# Fitting a minibinder to the NYN domain of KHNYN

How can a small protein cover greasy side chains without stranding the polar groups between them? This site on the RNase NYN domain of human KHNYN posed that problem by mixing aromatic rings, charges and exposed backbone.

Target sequence: LRHIVIDGSNVAMVHGLQHYFSSRGIAIAVQYFWDRGHRDITVFVPQWRFSKDAKVRESHFLQKLYSLSLLSLTPSRVMDGKRISSYDDRFMVKLAEETDGIIVSNDQFRDLAEESEKWMAIIRERLLPFTFVGNLFMVPDDPLGRNGPTLDE

Starting minibinder: GEEEKQQYIKGMEFLIKWAKKNPKLLNDRQKKLVKLAKSLLKRLRNPKVTLDDISAKDLVQVRKFIQNAQLYEKEQRERKGKKGNGN

Structure prediction before any mutation:
């Protein structure tokens, strides 16, 4: 089975309707792949989301995922008073390349695709978009085309 | 870039110190991860080496172990904070 790389922030915000960071959304996505036999799952979440003043809904889901070693908390940096996490996107694409894995995210990674033809090809072939209908997590039946990787291979 | 690199360096320094203090807590796989962390730390201390030069898979494995060690230390601190509060 392929390594599943989950863009935690993207999933959490999609479930939270772009209004809040939903830890429940991340748990639902993890459960979806777990129920299908995946065990190599890494969720990337910025480390600052574990601070007490982070705006995180239902944080007990996030804490549980952390205790199960399913999270990789990413470093953040401060530039001009803003937290910058664009390194997370590069790291996820690099990890997917190294592990022959897929990236679960609705982010198109445009900056990375424009930076490198290599990254563009990986993003085109390894990105798995998703939707939520309430608490129902759904992915396309053939997410990467007939010649692309599948979740069950 | 360099700021993230330094955060990894600090995390690996923590892990190596933690493992030295807690050798009985390590299984064989964890001992190998400590050796990997030492090797990565040596490379990252070279100013010409960037995070892009290091395997993302290796960084994830070491980072997850750092997180588990940090969780262990947090739980030990919480137990000490709960002394006598069990009645």
């Amino acid at each position: 089975l392929r390594h599943i790389v989950i863009d935690g922030s993207n999933v959490a915000m999609v479930h939270g309707l772009q209004h809040y960071f939903s830890s429940r959304g991340i748990a639902i996505a993890v459960q979806y792949f777990w129920d299908r036999g995946h065990r190599d799952i890494t969720v990337f979440v910025p480390q600052w989301r574990f601070s007490k003043d982070a705006k995180v809904r239902e944080s007990h889901f996030l804490q549980k995922l952390y205790s199960l070693s399913l999270l990789s908390l990413t470093p953040s940096r401060v530039m001009d008073g803003k937290r910058i996490s664009s390194y997370d996107d590069r790291f996820m694409v690099k990890l997917a390349e190294e592990t022959d894995g897929i990236i679960v995210s609705n982010d198109q990674f445009r900056d990375l695709a424009e930076e490198s033809e290599k990254w563009m090809a990986i993003i085109r072939e390894r990105l798995l978009p998703f939707t939520f209908v309430g608490n129902l997590f759904m992915v396309p039946d053939d997410p990467l085309g007939r010649n692309g990787p599948t979740l069950d291979e | 870039g360099e700021e993230e690199k330094q955060q990894y360096i600090k995390g690996m320094e923590f892990l190596i110190k933690w493992a030295k203090k807690n050798p009985k807590l390590l299984n064989d796989r964890q001992k190998k991860l400590v050796k990997l962390a030492k090797s990565l730390l040596k490379r990252l201390r070279n100013p010409k080496v960037t995070l892009d030069d290091i395997s993302a898979k290796d960084l994830v494995q070491v980072r997850k172990f750092i997180q588990n060690a940090q969780l262990y230390e947090k739980e030990q601190r919480e137990r000490k904070g709960k002394k006598g509060n069990g009645n």

All structures and binding effects here came from computation, not measurement. Each mutant was built on and compared with the best design so far, called the template.

## 1. A56Y

Ala56, in binder helix 3, nestled against the target's Phe91, Lys94 and Leu95, its backbone hydrogen-bonded to Glu98. With A56Y, the binder was predicted to bind far worse. No reliable pose emerged, so one can only infer that the ring was too large for this niche.

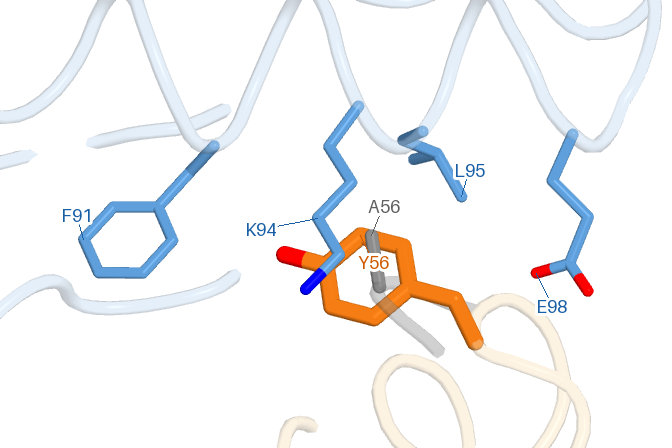
A56Y beside target Phe91, Lys94, Leu95 and Glu98, with the old side chain gray, the new one orange and target residues blue. Only one of the repeated predictions is pictured each time, with dashes for its possible hydrogen bonds; the text counts only contacts that most of the models share.

## 2. K64L

Further along helix 3, Lys64 hydrogen-bonded to the target's Thr42 and Ser69 backbone. The predicted consequence of K64L was preserved binding. Leucine rested against target Ser72, perhaps offsetting the lost bonds. The template kept lysine.

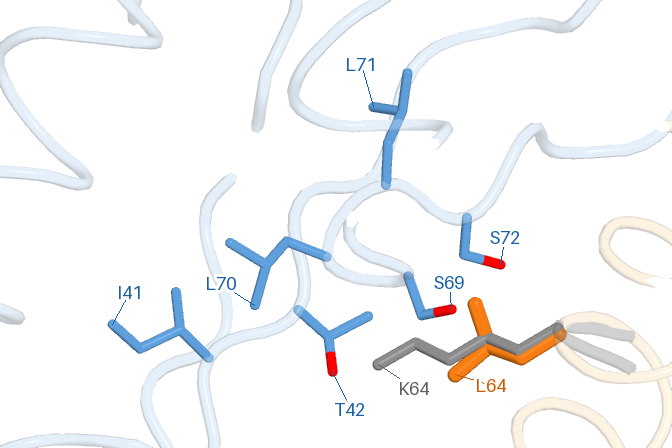
K64L with target Thr42, Ser69 and Ser72.

## 3. A56T

A56T put a branched side chain in place of the alanine facing target Phe91, Lys94 and Leu95. The computed verdict was probable impairment. Threonine kept alanine's contacts, but binder Leu59 left target Phe91, and the binder's loop lost backbone bonds to target Lys94. Even modest bulk may have wedged the surfaces apart.

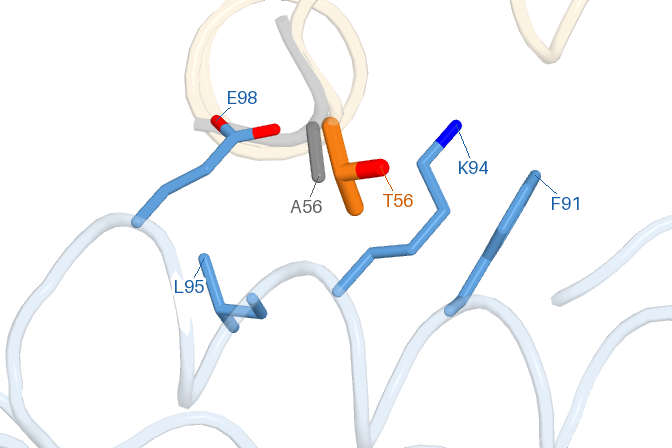
A56T with target Phe91, Lys94, Leu95 and Glu98.

## 4. L71V

The binder's Leu71, in helix 3, lay against target Tyr66 and Ser67. With L71V, modelled association was disfavored relative to the template. Valine touched only Tyr66, and binder Gln67 lost its backbone bond to that residue. The shorter side chain apparently lacked reach.

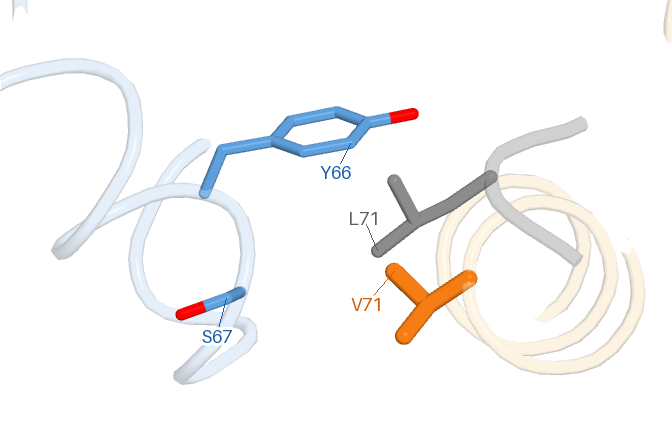
L71V with target Tyr66 and Ser67.

## 5. R63Y

Arg63, in binder helix 3, hydrogen-bonded to the target's Gln47 and Leu73 backbone. In summary, R63Y was a predicted setback. Tyrosine still bonded to Gln47 and leaned on Leu73, but gave up the backbone bond, which arginine's flexible donor may have been better placed to make.

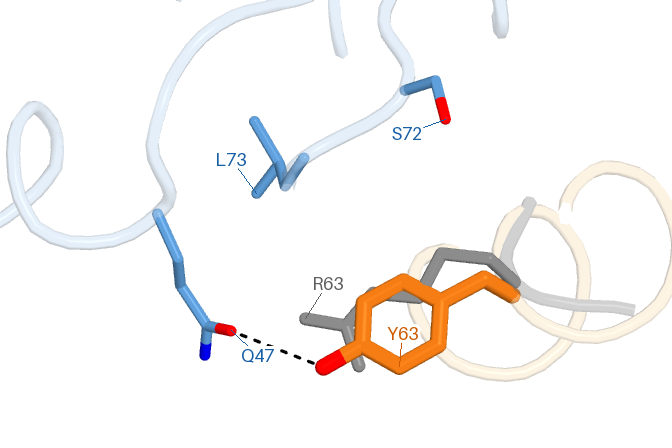
R63Y with target Gln47, Ser72 and Leu73.

## 6. S55N

Ser55, in the binder's loop before helix 3, hydrogen-bonded to target Glu98. Against the template, the computed outcome for S55N was a loss. Asparagine kept that bond. Binder Leu51 lost its bond to target Lys94, but that also happened with the neutral K64L, so the contacts offered no clear explanation.

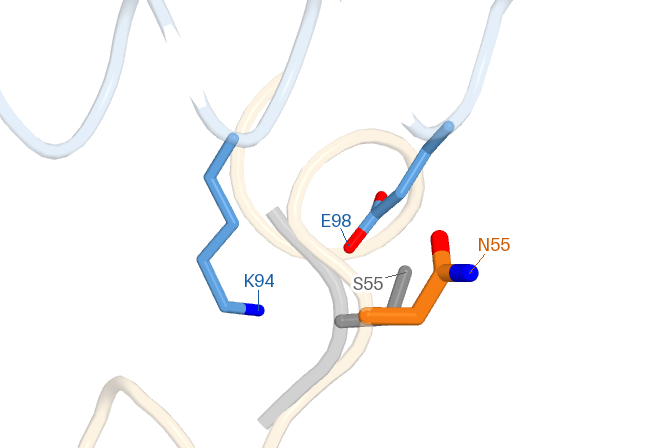
S55N with target Lys94 and Glu98.

## 7. Y8F

Tyr8, in binder helix 1, sat against target Pro75. With Y8F removing its hydroxyl, the binder was expected to bind equally well. Phenylalanine found no lasting contact, suggesting that this position contributed little in the starting design. Tyrosine stayed.

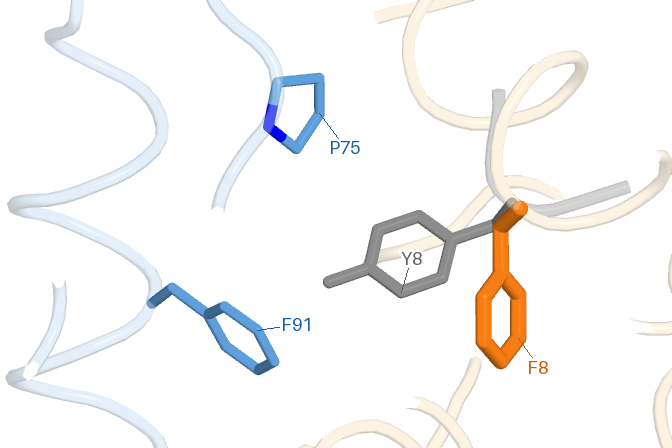
Y8F with target Pro75 and Phe91.

## 8. Q67L

Gln67, in binder helix 3, contacted target Tyr66 and Leu73 and hydrogen-bonded to the target backbone at Leu71 and Leu73. The modelled consequence of Q67L was preserved binding. Leucine retained only the packing against Leu73, while binder Asp52 gained bonds to target Tyr87, possibly compensating. The template was unchanged.

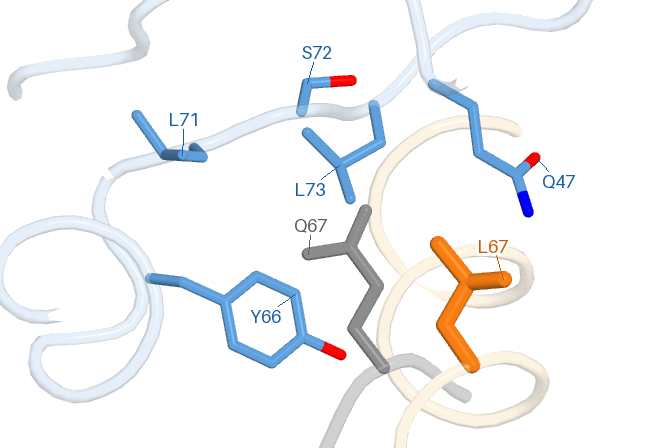
Q67L with target Tyr66, Leu71 and Leu73.

## 9. E3V

Glu3, early in binder helix 1, lay alongside target Arg77. For E3V, the predicted verdict was no change. Valine had no persistent partner, so the original contact was probably dispensable. The substitution was not kept.

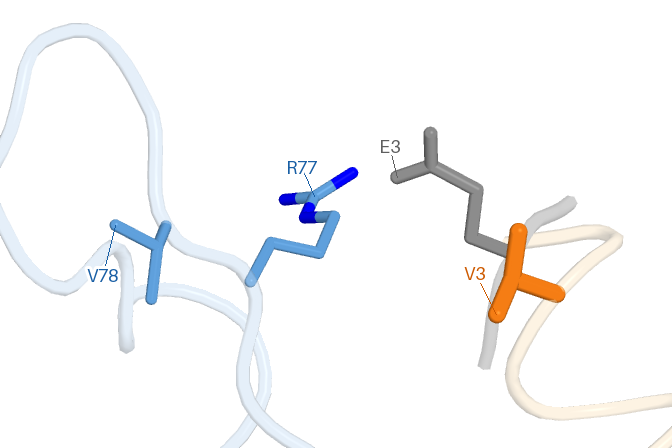
E3V with target Arg77 and Val78.

## 10. Y8W

Y8W enlarged the binder ring that rested on target Pro75. This mutant's computed association was favored over the template's. Tryptophan reached target Phe91 instead, plausibly burying more nonpolar surface, and binder Arg63 settled against target Ser72 and Leu73. This became the template.

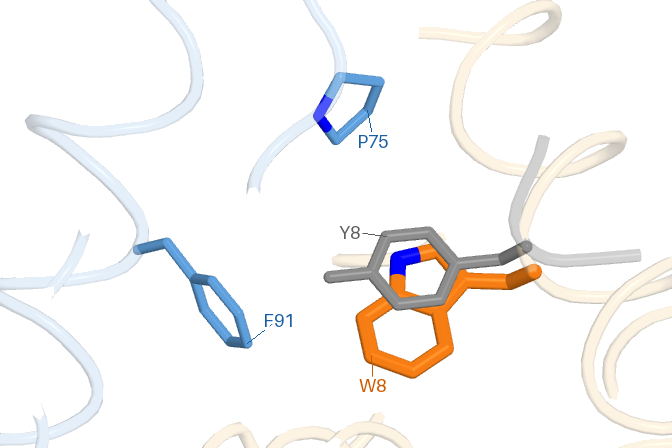
Y8W with target Pro75 and Phe91.

## 11. N68Q

Asn68, in binder helix 3, hydrogen-bonded to target Ser69. N68Q amounted to a neutral change in predicted binding. Glutamine made the same bond, suggesting that an amide of either length would serve. Asparagine remained.

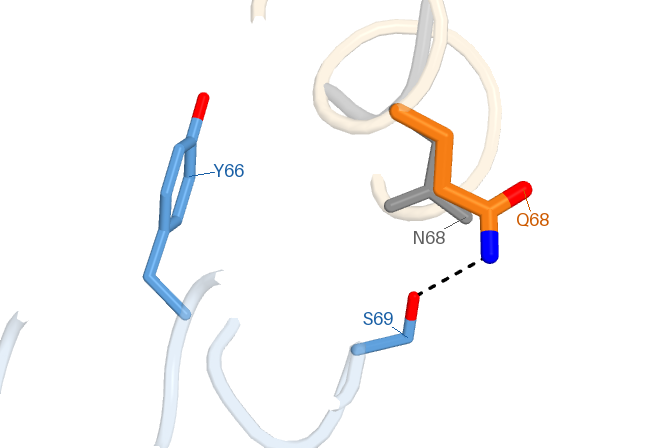
N68Q with target Tyr66 and Ser69.

## 12. R63I

In this template, binder Arg63 lay against target Ser72 and Leu73, bonding to the serine and the leucine's backbone. The modelled outcome for R63I was a loss. Isoleucine only grazed those residues. Like tyrosine, it gave up the backbone bond, a plausible shared cause.

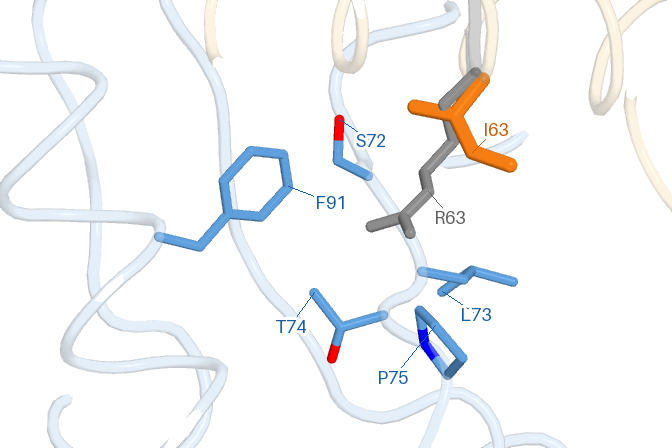
R63I with target Ser72 and Leu73.

## 13. Q7Y

Gln7, in binder helix 1, touched target Pro75. With Q7Y, the binder was predicted to bind better. Tyrosine spread across target Gln47, Thr74 and Pro75 and hydrogen-bonded to the Leu73 backbone, although binder Arg63 lost contacts nearby. A ring tipped with a hydroxyl seemed to suit this patch, covering surface while satisfying exposed backbone. The template now carried Q7Y and Y8W.

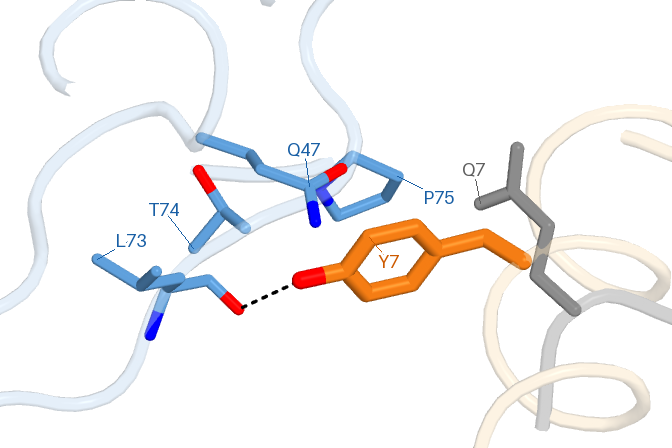
Q7Y with target Gln47, Leu73, Thr74 and Pro75.

## 14. I54W

Ile54, in the binder's loop, bonded to target Lys94 through its backbone. The expected consequence of I54W was preserved binding. Tryptophan made the same bond, which presumably depended little on the side chain. It was not carried forward.

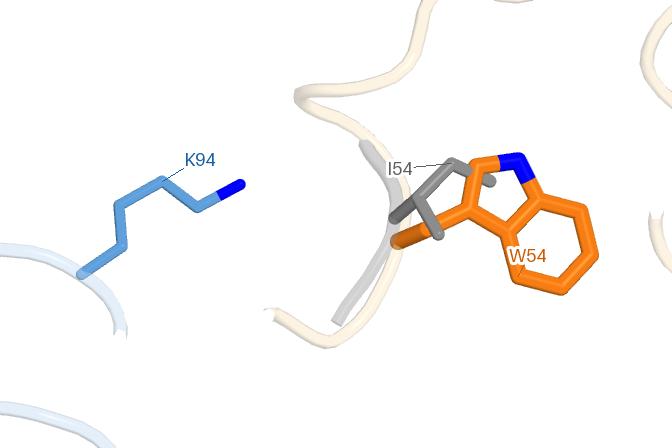
I54W with target Lys94.

## 15. W8Y

Binder Trp8 now hydrogen-bonded to target Tyr87 and leaned on Phe91. For W8Y, restoring the original residue, the computed verdict was improvement. Tyrosine touched both target Pro75 and Phe91, and binder Tyr7 gained packing against target Leu73. The preference at position 8 had reversed, perhaps because the smaller ring fitted better beside Tyr7. This mutant became the template.

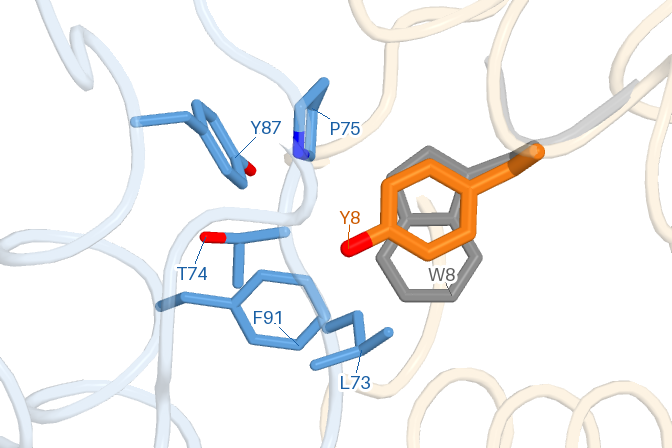
W8Y with target Leu73, Pro75, Tyr87 and Phe91.

## 16. N68H

N68H replaced the binder amide that bonded to target Ser69 with a ring. Predicted association was disfavored relative to the template. Histidine held no stable contact, and binder Tyr8 slipped off target Pro75 and Phe91. The rigid ring probably could not match the bonding geometry available to either amide.

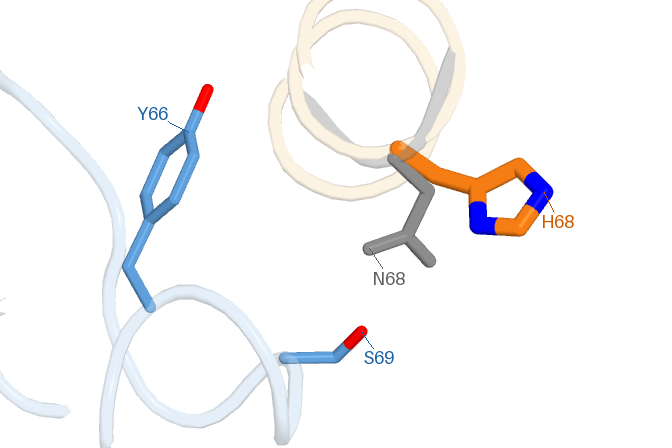
N68H with target Tyr66 and Ser69.

## 17. L71Y

Binder Leu71 still rested on target Tyr66 and Ser67. Compared with the template, the modelled outcome for L71Y was a wash. Tyrosine reached both residues, as valine had not, supporting the idea that length mattered here. Leucine stayed.

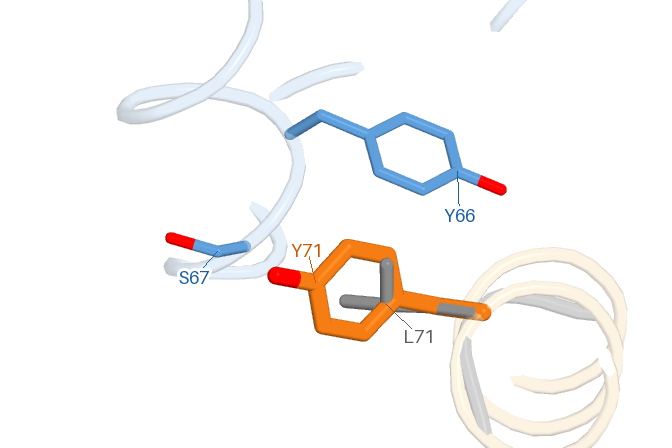
L71Y with target Tyr66 and Ser67.

## What this target wants from a binder

The best design was mutant 15: GEEEKQYYIKGMEFLIKWAKKNPKLLNDRQKKLVKLAKSLLKRLRNPKVTLDDISAKDLVQVRKFIQNAQLYEKEQRERKGKKGNGN

Its predicted binding was far better than the starting design's, and its interface was modelled with confidence. Because position 8 had reverted, Q7Y alone accounted for the difference.

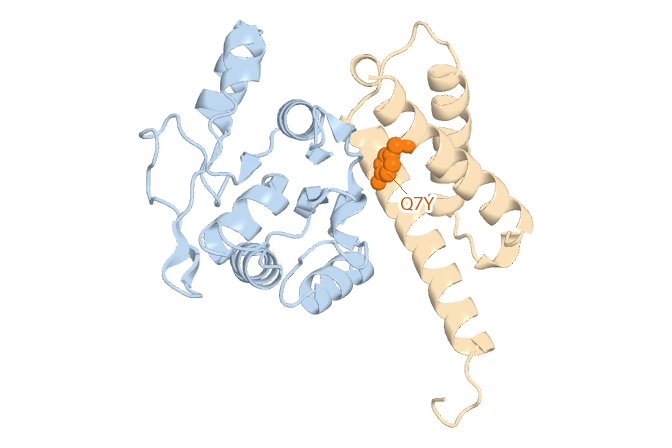
The final complex, with the target pale blue, the binder pale orange and the Q7Y side chain as orange spheres.

The predictions favored tyrosine at binder position 7, covering the target around Pro75 and bonding to its Leu73 backbone. Beside it, tyrosine was preferred at position 8, although tryptophan had done better next to glutamine.

In helix 3, they favored a tiny Ala56, which joined binder Leu59 and Val60 around target Phe91. They also favored an amide at binder position 68 for target Ser69, and enough length at 71 to span target Tyr66 and Ser67. The binder's loop held target Lys94 through its backbone and Glu98 through a serine at 55. Arginine was preferred at binder position 63, though it was tested only before Tyr7 arrived and was not among the final contacts.

Binder positions 3, 54, 64 and 67 each tolerated the substitution tried. The predictions argued against asparagine at 55, tyrosine or isoleucine at 63, histidine at 68, valine at 71 and, above all, a bulky side chain at 56.